Scientist: The target is large ribosomal subunit protein eL33 from the TACK group: MSITVLKGSTGIIINYRRAKHDQKTNEILIKFPGINSEKTAAKLIGKKIIWESPKGKRIKGKIVATHGKKGTLRARMEKGIPGEAIGGQVILY

The starting nanobody, numbered sequentially along its chain, is: QVQLQESGGGLVQSGGSLRLSCAASRNLSSLFEMGWYRQAPGNQRELVASITGFGNTKYVDSVKGRFTISRDIAENTVYLQMNSLNPEDTAVYYCKGLELGDDPDIDYWGKGTQVTVSS

The two are predicted to dock like this:
Amino acid sequence: MSITVLKGSTGIIINYRRAKHDQKTNEILIKFPGINSEKTAAKLIGKKIIWESPKGKRIKGKIVATHGKKGTLRARMEKGIPGEAIGGQVILY
Amino acid sequence: QVQLQESGGGLVQSGGSLRLSCAASRNLSSLFEMGWYRQAPGNQRELVASITGFGNTKYVDSVKGRFTISRDIAENTVYLQMNSLNPEDTAVYYCKGLELGDDPDIDYWGKGTQVTVSS
């Protein structure tokens, strides 16, 4: 049975995607529970995510690629994500 | 489509309490934000309280400390606990659900439930 990630599922922001000369705080690495392979993760490419600050600021984004072989995903957010969001959650919508 | 059904309205004396319920026809996890709005005669509909999929809540200043929004995913229901009611809280209360989409987002509204607070 394939793992299915449904609307409303939460993922964890692991870190910013590192770029050597560009501090691109709008590119992040995320991981969803149960998504542990590149093949399974690839099924989430194109899906949309949202992050919300404790004060209610909302930043939407999109899963754009797999990252590595163990299910991590790269997302591009519409705006930069503040540092306190690392380790926090996104919701797939 | 999502259908929202309010219940729990009625007549209550000033200082009293009511608990409004809003049952959704679909799993609440598919709605990013649920909320309560109210409209008194002659006024525009105003936000009362909302709660998001992250659990973040908002309240209009006039109800802070008196009203509490919560949700129960297992019962597919959002609640508004209203304490220390006063006549200014008299209004039709509407449940709202927000489904995020590909421009535009989709709002769903209930039909409303009347809350009347007598002095």
């Amino acid at each position: 049975m394939s793992i299915t990630v449904l609307k409303g599922s939460t993922g964890i922001i692991i870190n910013y995607r590192r770029a050597k000369h560009d501090q691109k705080t709008n590119e992040i690495l995320i991981k969803f529970p149960g998504i542990n392979s590149e093949k399974t993760a690839a099924k989430l490419i194109g899906k949309k995510i949202i992050w919300e600050s404790p004060k209610g600021k909302r930043i939407k984004g999109k899963i754009v690629a797999t990252h590595g072989k163990k299910g991590t995903l790269r997302a591009r957010m519409e705006k930069g994500i503040p540092g306190e969001a690392i380790g926090g959650q996104v919701i797939l919508y | 489509q999502v259908q929202l059904q309010e219940s729990g309205g009625g007549l209550v004396q000033s200082g009293g309490s009511l608990r409004l319920s809003c049952a959704a026809s679909r799993n609440l996890s598919s709605l990013f934000e649920m909320g309560w709005y109210r409209q008194a005669p002659g006024n525009q509909r105003e936000l009362v309280a909302s709660i998001t999929g992250f659990g973040n809540t908002k309240y209009v200043d006039s109800v802070k400390g008196r009203f509490t929004i919560s949700r129960d995913i297992a019962e597919n229901t959002v609640y508004l606990q209203m304490n220390s009611l006063n006549p200014e809280d008299t209004a039709v209360y509407y449940c709202k659900g927000l489904e995020l989409g590909d421009d535009p987002d989709i709002d769903y509204w209930g039909k409303g439930t009347q809350v009347t607070v007598s002095s």

Where do they meet?

Colleague: Mostly on the target's strands, where Ile50, Val90 and Ile91 lie near Glu52, Lys48, Arg58 and Lys60, with loop residues Lys7 and Tyr93 also involved. All structures here are computed, and so is every verdict on binding. Each variant is compared with the parent sequence, the best design so far.

Scientist: What about S29T in CDR1 with L100F in CDR3? Ser29 grazes target Lys7 and Gly8, while Leu100 rests on target Ile50 and Tyr93.

Colleague: The pair is predicted to be severely damaging, and no reliable pose emerges. A rigid ring may not fit leucine's place, though Thr29 could share the blame.

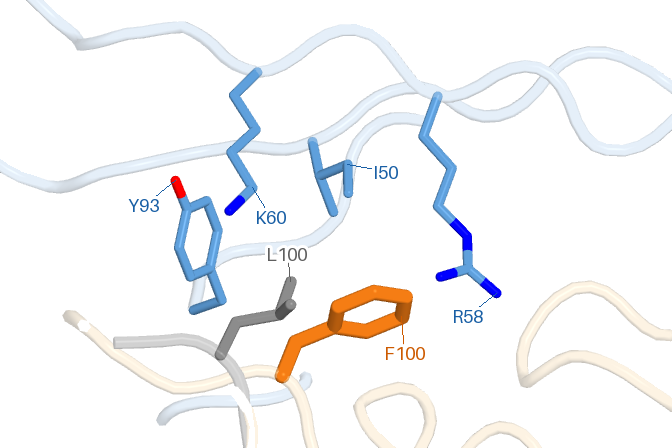
L100F beside target Ile50, Arg58, Lys60 and Tyr93, with the old side chain gray, the new one orange and target residues blue. The close-ups each come from a single predicted structure, whose polar contacts are dashed; some don't hold up in repeat predictions, and the text doesn't count them.

Scientist: And F54N, G101D and D105L? In CDR2, Phe54 lies against target Ile50, Trp51, Glu52, Gln89, Val90 and Ile91. In CDR3, Gly101 brushes target Tyr93 and Asp105 forms a salt bridge with target Lys60.

Colleague: These are predicted to be very damaging, leaving the placement uncertain. Giving up both a broad hydrophobic contact and a charge pair is probably costly.

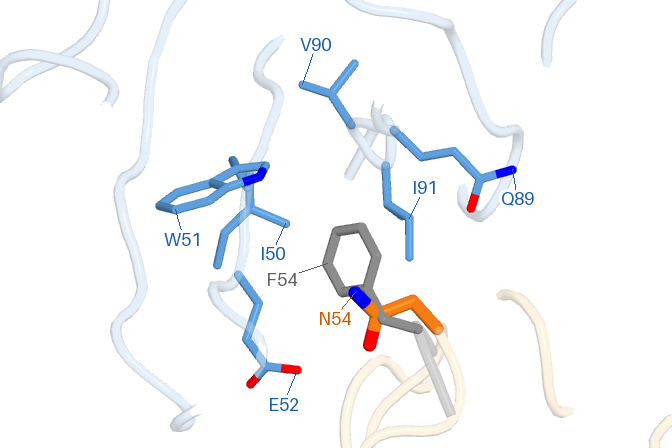
F54N overlaid on the parent pose, near target Ile50, Glu52 and Ile91.

Scientist: Suppose S29D changes the light touch on target Lys7 and Gly8, and F54W enlarges the ring on the strands?

Colleague: That is predicted to be damaging, though less drastically. The pose is unresolved; tryptophan may preserve some packing yet be too bulky.

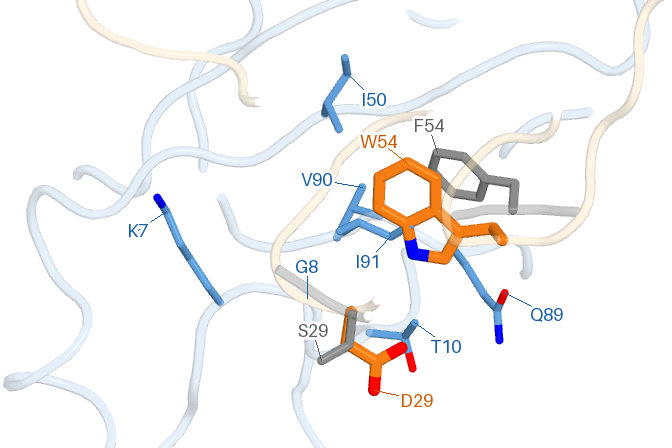
F54W and S29D overlaid on the parent pose, near target Lys7, Gly8, Ile50 and Ile91.

Scientist: How about S29Q and S30E? Ser29 just reaches target Lys7 and Gly8, and Ser30 has no lasting contact.

Colleague: This variant is predicted to be advantageous and becomes the parent sequence. Gln29 still only grazes those residues, but Glu30 packs against target Lys7. A longer, acidic side chain plausibly suits that lysine, although neither mutation appears alone.

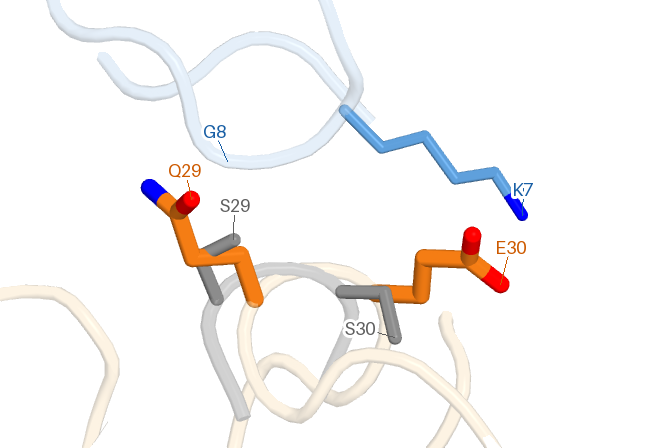
S29Q and S30E beside target Lys7 and Gly8.

Scientist: What of F54Y, at the ring covering target Ile50 and Ile91, with L98W in CDR3, where leucine skims target Arg58?

Colleague: Together they are predicted to be highly damaging, with no dependable pose. Burying a hydroxyl or accommodating tryptophan could each be responsible.

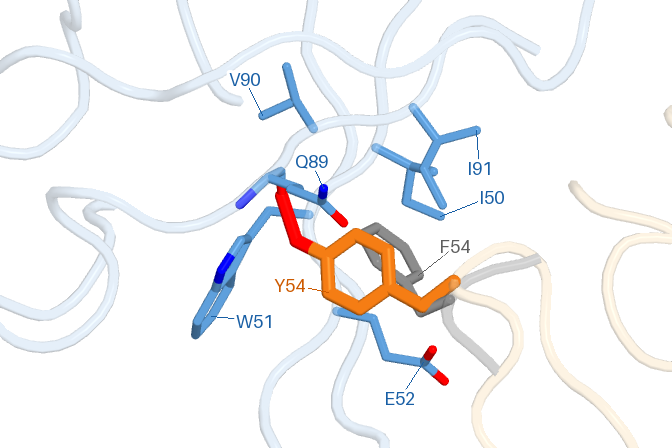
F54Y near target Ile50, Glu52, Val90 and Ile91.

Scientist: And E30P with F54N, replacing the contact with target Lys7 and the ring on the strands?

Colleague: They are predicted to be severely damaging, and the binder finds no clear position. Asparagine probably cannot replace the ring's packing, and proline may distort CDR1.

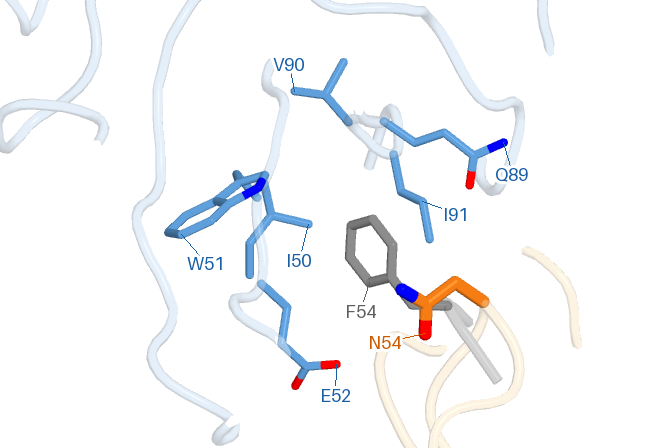
F54N overlaid on the parent pose, near target Ile50, Trp51 and Ile91.

Scientist: Consider M34V and G53A. Met34 in CDR1 makes no steady target contact, and Gly53 in CDR2 grazes target Ile91.

Colleague: The pair is predicted to be advantageous, so both enter the parent sequence. Their own contacts hardly change, but binder Asn56 now packs against target Pro54. CDR2 may settle better; the contacts offer little further explanation.

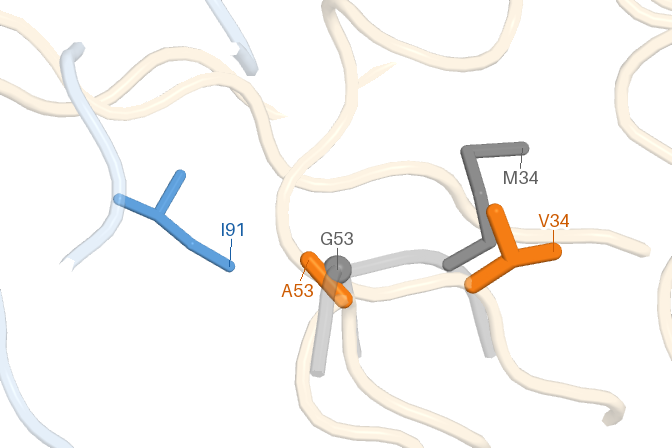
G53A and M34V, with target Ile91.

Scientist: What about L98V, G101R and D102N, all in CDR3? Leu98 brushes target Arg58, Gly101 brushes target Tyr93, and Asp102 packs and forms a salt bridge with target Lys48.

Colleague: They are predicted to be tolerated, with no real gain, so the parent sequence stays. Val98 loses contact. Arg101 hydrogen-bonds through its backbone to target Lys48 but brings positive charge near target Lys7. Asn102 packs and hydrogen-bonds with target Lys60 and Tyr93. Gains and losses seem to cancel.

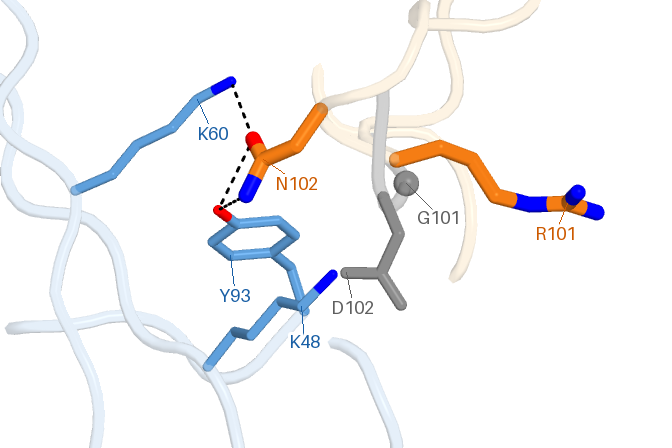
D102N and G101R near target Lys48, Lys60 and Tyr93.

Scientist: And F32Y, F54L and G101A? Phe32 in CDR1 lies on target Ile50, Glu52 and Arg58, Phe54 covers the neighboring patch, and Gly101 grazes target Tyr93.

Colleague: This combination is predicted to be very damaging, without a trustworthy pose. Altering both rings may undermine the packing around target Ile50.

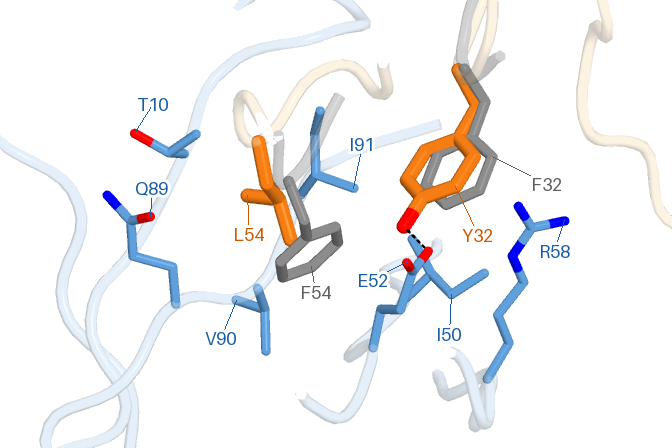
F54L and F32Y near target Ile50, Glu52, Arg58 and Ile91.

Scientist: How do L98R and D105E fare? Leu98 skims target Arg58, and Asp105 pairs with target Lys60.

Colleague: They are predicted to be damaging. Neither new residue holds a contact, and binder Leu100 comes off target Ile50. Glutamate's extra length may spoil the salt bridge, or arginine may be unwelcome on this basic surface.

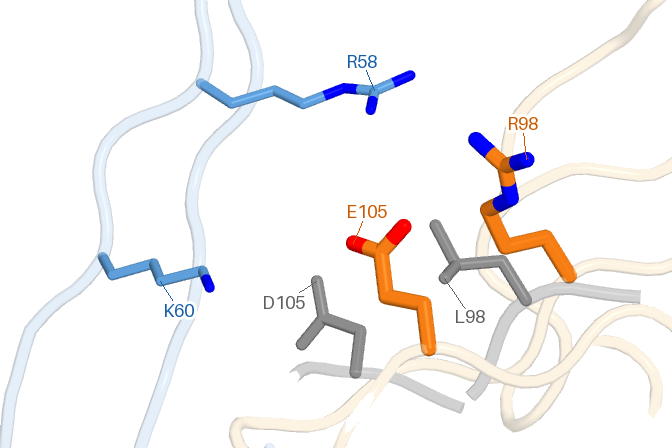
D105E and L98R near target Arg58 and Lys60.

Scientist: Take A53L with F54I. Ala53 just reaches target Ile91, which Phe54 also covers.

Colleague: The pair is predicted to be highly damaging, and the binder shifts. Leu53 meets target Lys7 and Gly8, and Ile54 meets target Gly8, Thr10 and Ile91. Despite new contacts elsewhere, binder Phe32 and Thr52 both lose target Glu52. Removing the ring probably lets the interface slide.

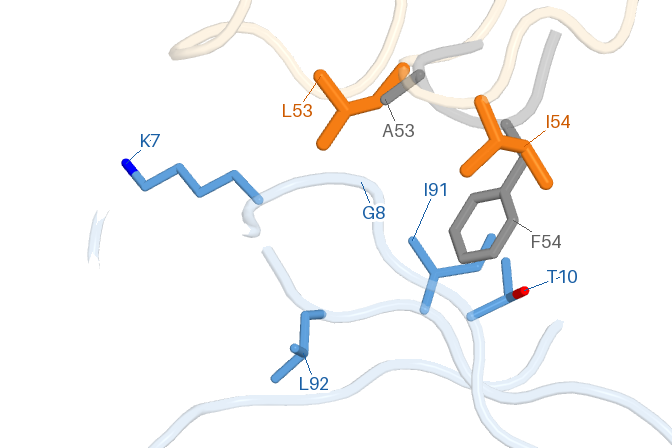
F54I and A53L, with the old binder overlaid on the new pose, near target Lys7, Gly8, Thr10 and Ile91.

Scientist: And L31I, T52S and A53L? Leu31 in CDR1 has no steady contact, Thr52 in CDR2 packs and hydrogen-bonds with target Glu52, and Ala53 brushes target Ile91.

Colleague: These are predicted to be advantageous and join the parent sequence. Ile31 makes no lasting contact, Ser52 keeps the hydrogen bond, and Leu53 packs against target Ile91. That hydrophobic contact may outweigh reduced packing on target Glu52 and binder Lys58's approach to target Arg58. Leu53 evidently can fit when Phe54 remains.

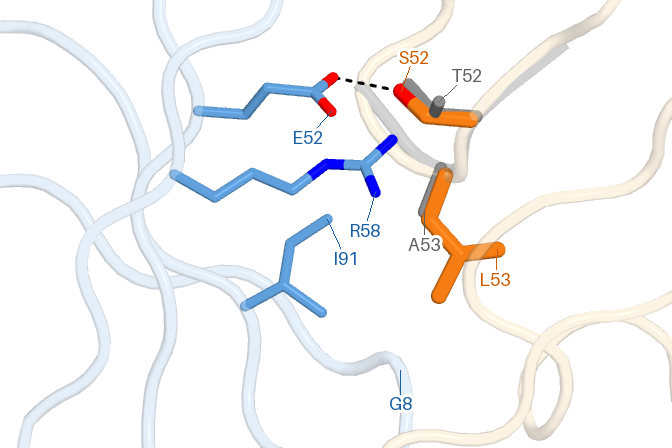
T52S and A53L near target Glu52, Arg58 and Ile91.

Scientist: What about F32I, E99P and G101R? Phe32 rests on target Ile50, Glu52 and Arg58. In CDR3, Glu99 now only grazes target Lys7, and Gly101 grazes target Lys60 and Tyr93.

Colleague: The trio is predicted to be severely damaging, with no settled pose. Arg101 appears in a tolerated variant, so the lost ring or the proline is more suspect.

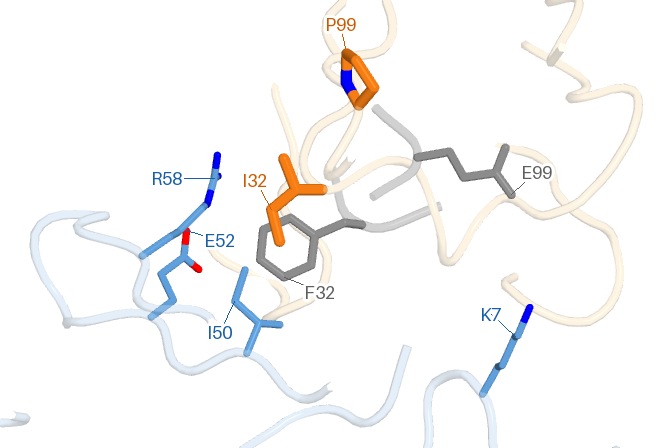
F32I and E99P near target Lys7, Ile50, Glu52 and Arg58.

Scientist: Then Q29S, L53G and F54L? Gln29 now hydrogen-bonds to the backbone of target Gly8, Leu53 packs on target Ile91, and Phe54 spans its usual patch.

Colleague: They are predicted to be very damaging. Ser29 and Gly53 make only glancing contact, and Leu54 keeps just target Gln89 and Ile91. Binder Phe32 gains target Ile91, but Asn56 loses target Pro54. The smaller side chains apparently cover too little.

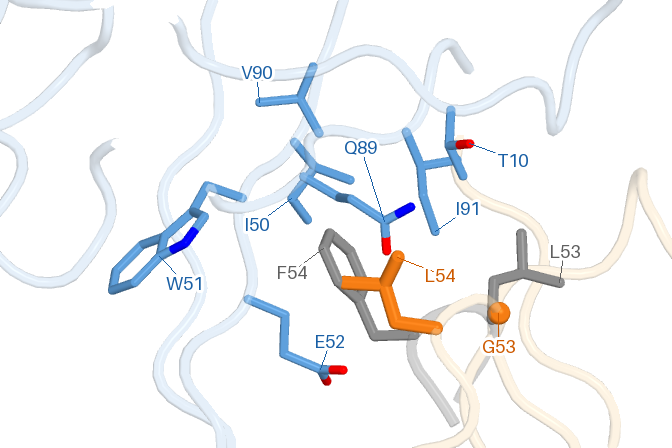
F54L and L53G near target Ile50, Gln89 and Ile91.

Scientist: And S52A, E99M and D105Y? The old residues hydrogen-bond to target Glu52, brush target Lys7 and pair with target Lys60, respectively.

Colleague: This variant is predicted to be highly damaging and cannot be placed reliably. Removing a hydroxyl and two acids probably sacrifices polar and charge complementarity.

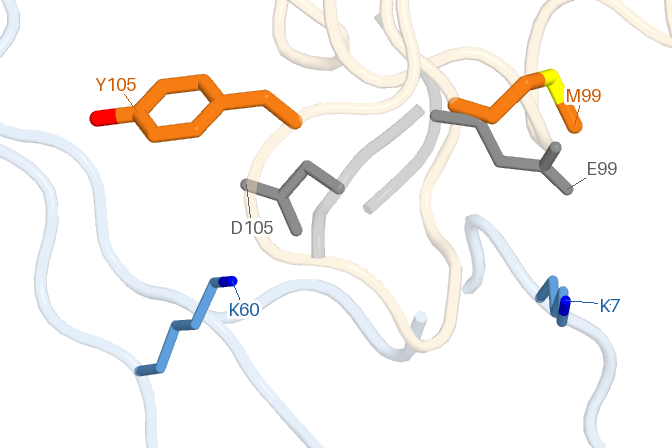
D105Y and E99M overlaid on the parent pose, near target Lys7 and Lys60.

Scientist: What of F32W, E33Q and G101F? In CDR1, Phe32 packs against target Arg58 and its neighbors, and Glu33 forms a salt bridge with that arginine. Gly101 skims target Lys60 and Tyr93.

Colleague: They are predicted to be severely damaging, leaving the pose in doubt. Crowding and the lost charge are both plausible causes.

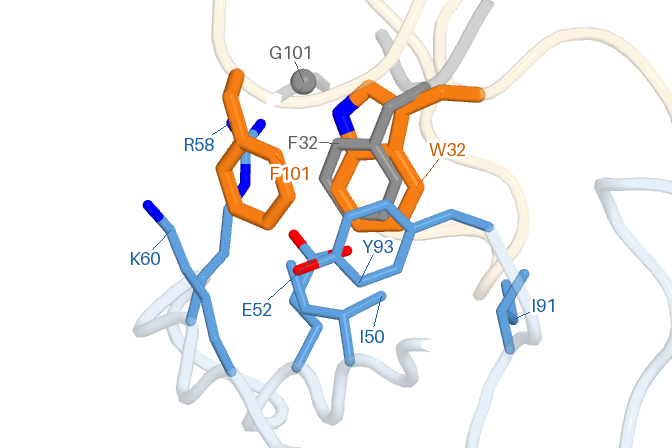
F32W and G101F near target Ile50, Arg58, Lys60 and Tyr93.

Scientist: How about F32V, at the contact with target Ile50, Glu52 and Arg58, plus D102W, at the salt bridge to target Lys48?

Colleague: The pair is predicted to be very damaging, with no credible pose. Valine likely leaves a gap, and tryptophan cannot supply the charge.

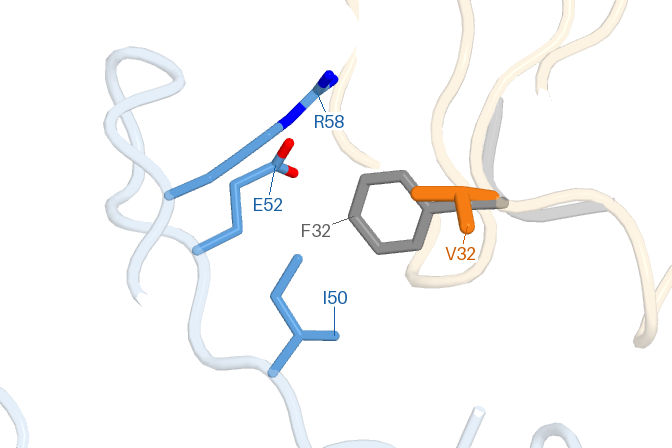
F32V overlaid on the parent pose, near target Ile50, Glu52 and Arg58.

Scientist: And S52R with F54L, replacing the hydrogen bond to target Glu52 and the ring on the strands?

Colleague: These are predicted to be highly damaging, and the placement is uncertain. Arginine could in principle pair with target Glu52, but may be too long and too near target Arg58, while leucine probably underfills the patch.

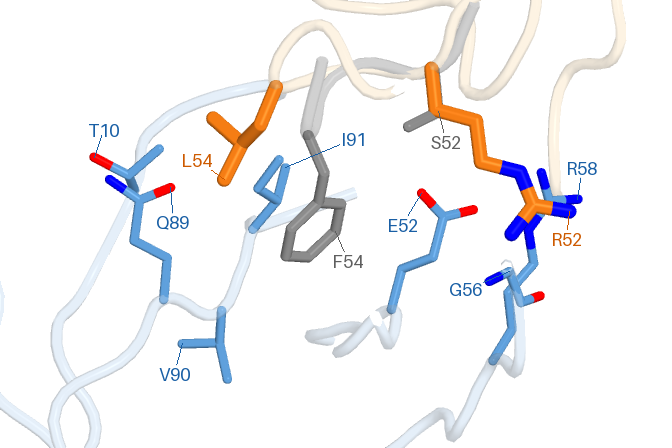
F54L and S52R overlaid on the parent pose, near target Glu52, Arg58 and Ile91.

Scientist: Which design comes out best?

Colleague: The one carrying S29Q, S30E, L31I, M34V, T52S and G53L. It is predicted to be far better than the start, with a confidently modelled interface: QVQLQESGGGLVQSGGSLRLSCAASRNLQEIFEVGWYRQAPGNQRELVASISLFGNTKYVDSVKGRFTISRDIAENTVYLQMNSLNPEDTAVYYCKGLELGDDPDIDYWGKGTQVTVSS

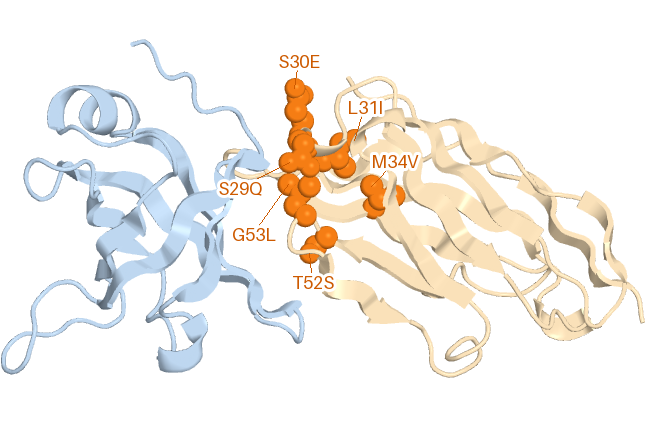
The final complex, with the target pale blue, the binder pale orange and side chains that differ from the start as orange spheres.

Scientist: So what does this target want?

Colleague: The predictions favor phenylalanine at binder positions 32 and 54, around target Ile50, flanked by Leu53 on target Ile91 and Leu100 on target Ile50 and Tyr93. Every variant replacing either ring fares worse, though always alongside other mutations.

They also favor a small hydroxyl at binder position 52, plus Asn56, to hydrogen-bond with target Glu52, and Gln29 to reach the backbone of target Gly8. Binder Glu33, Asp102 and Asp105 complement target Arg58, Lys48 and Lys60, although position 102 can take asparagine in one combination. Avoid resizing the rings, crowding the interface with more aromatics, or removing acids without making replacement polar contacts.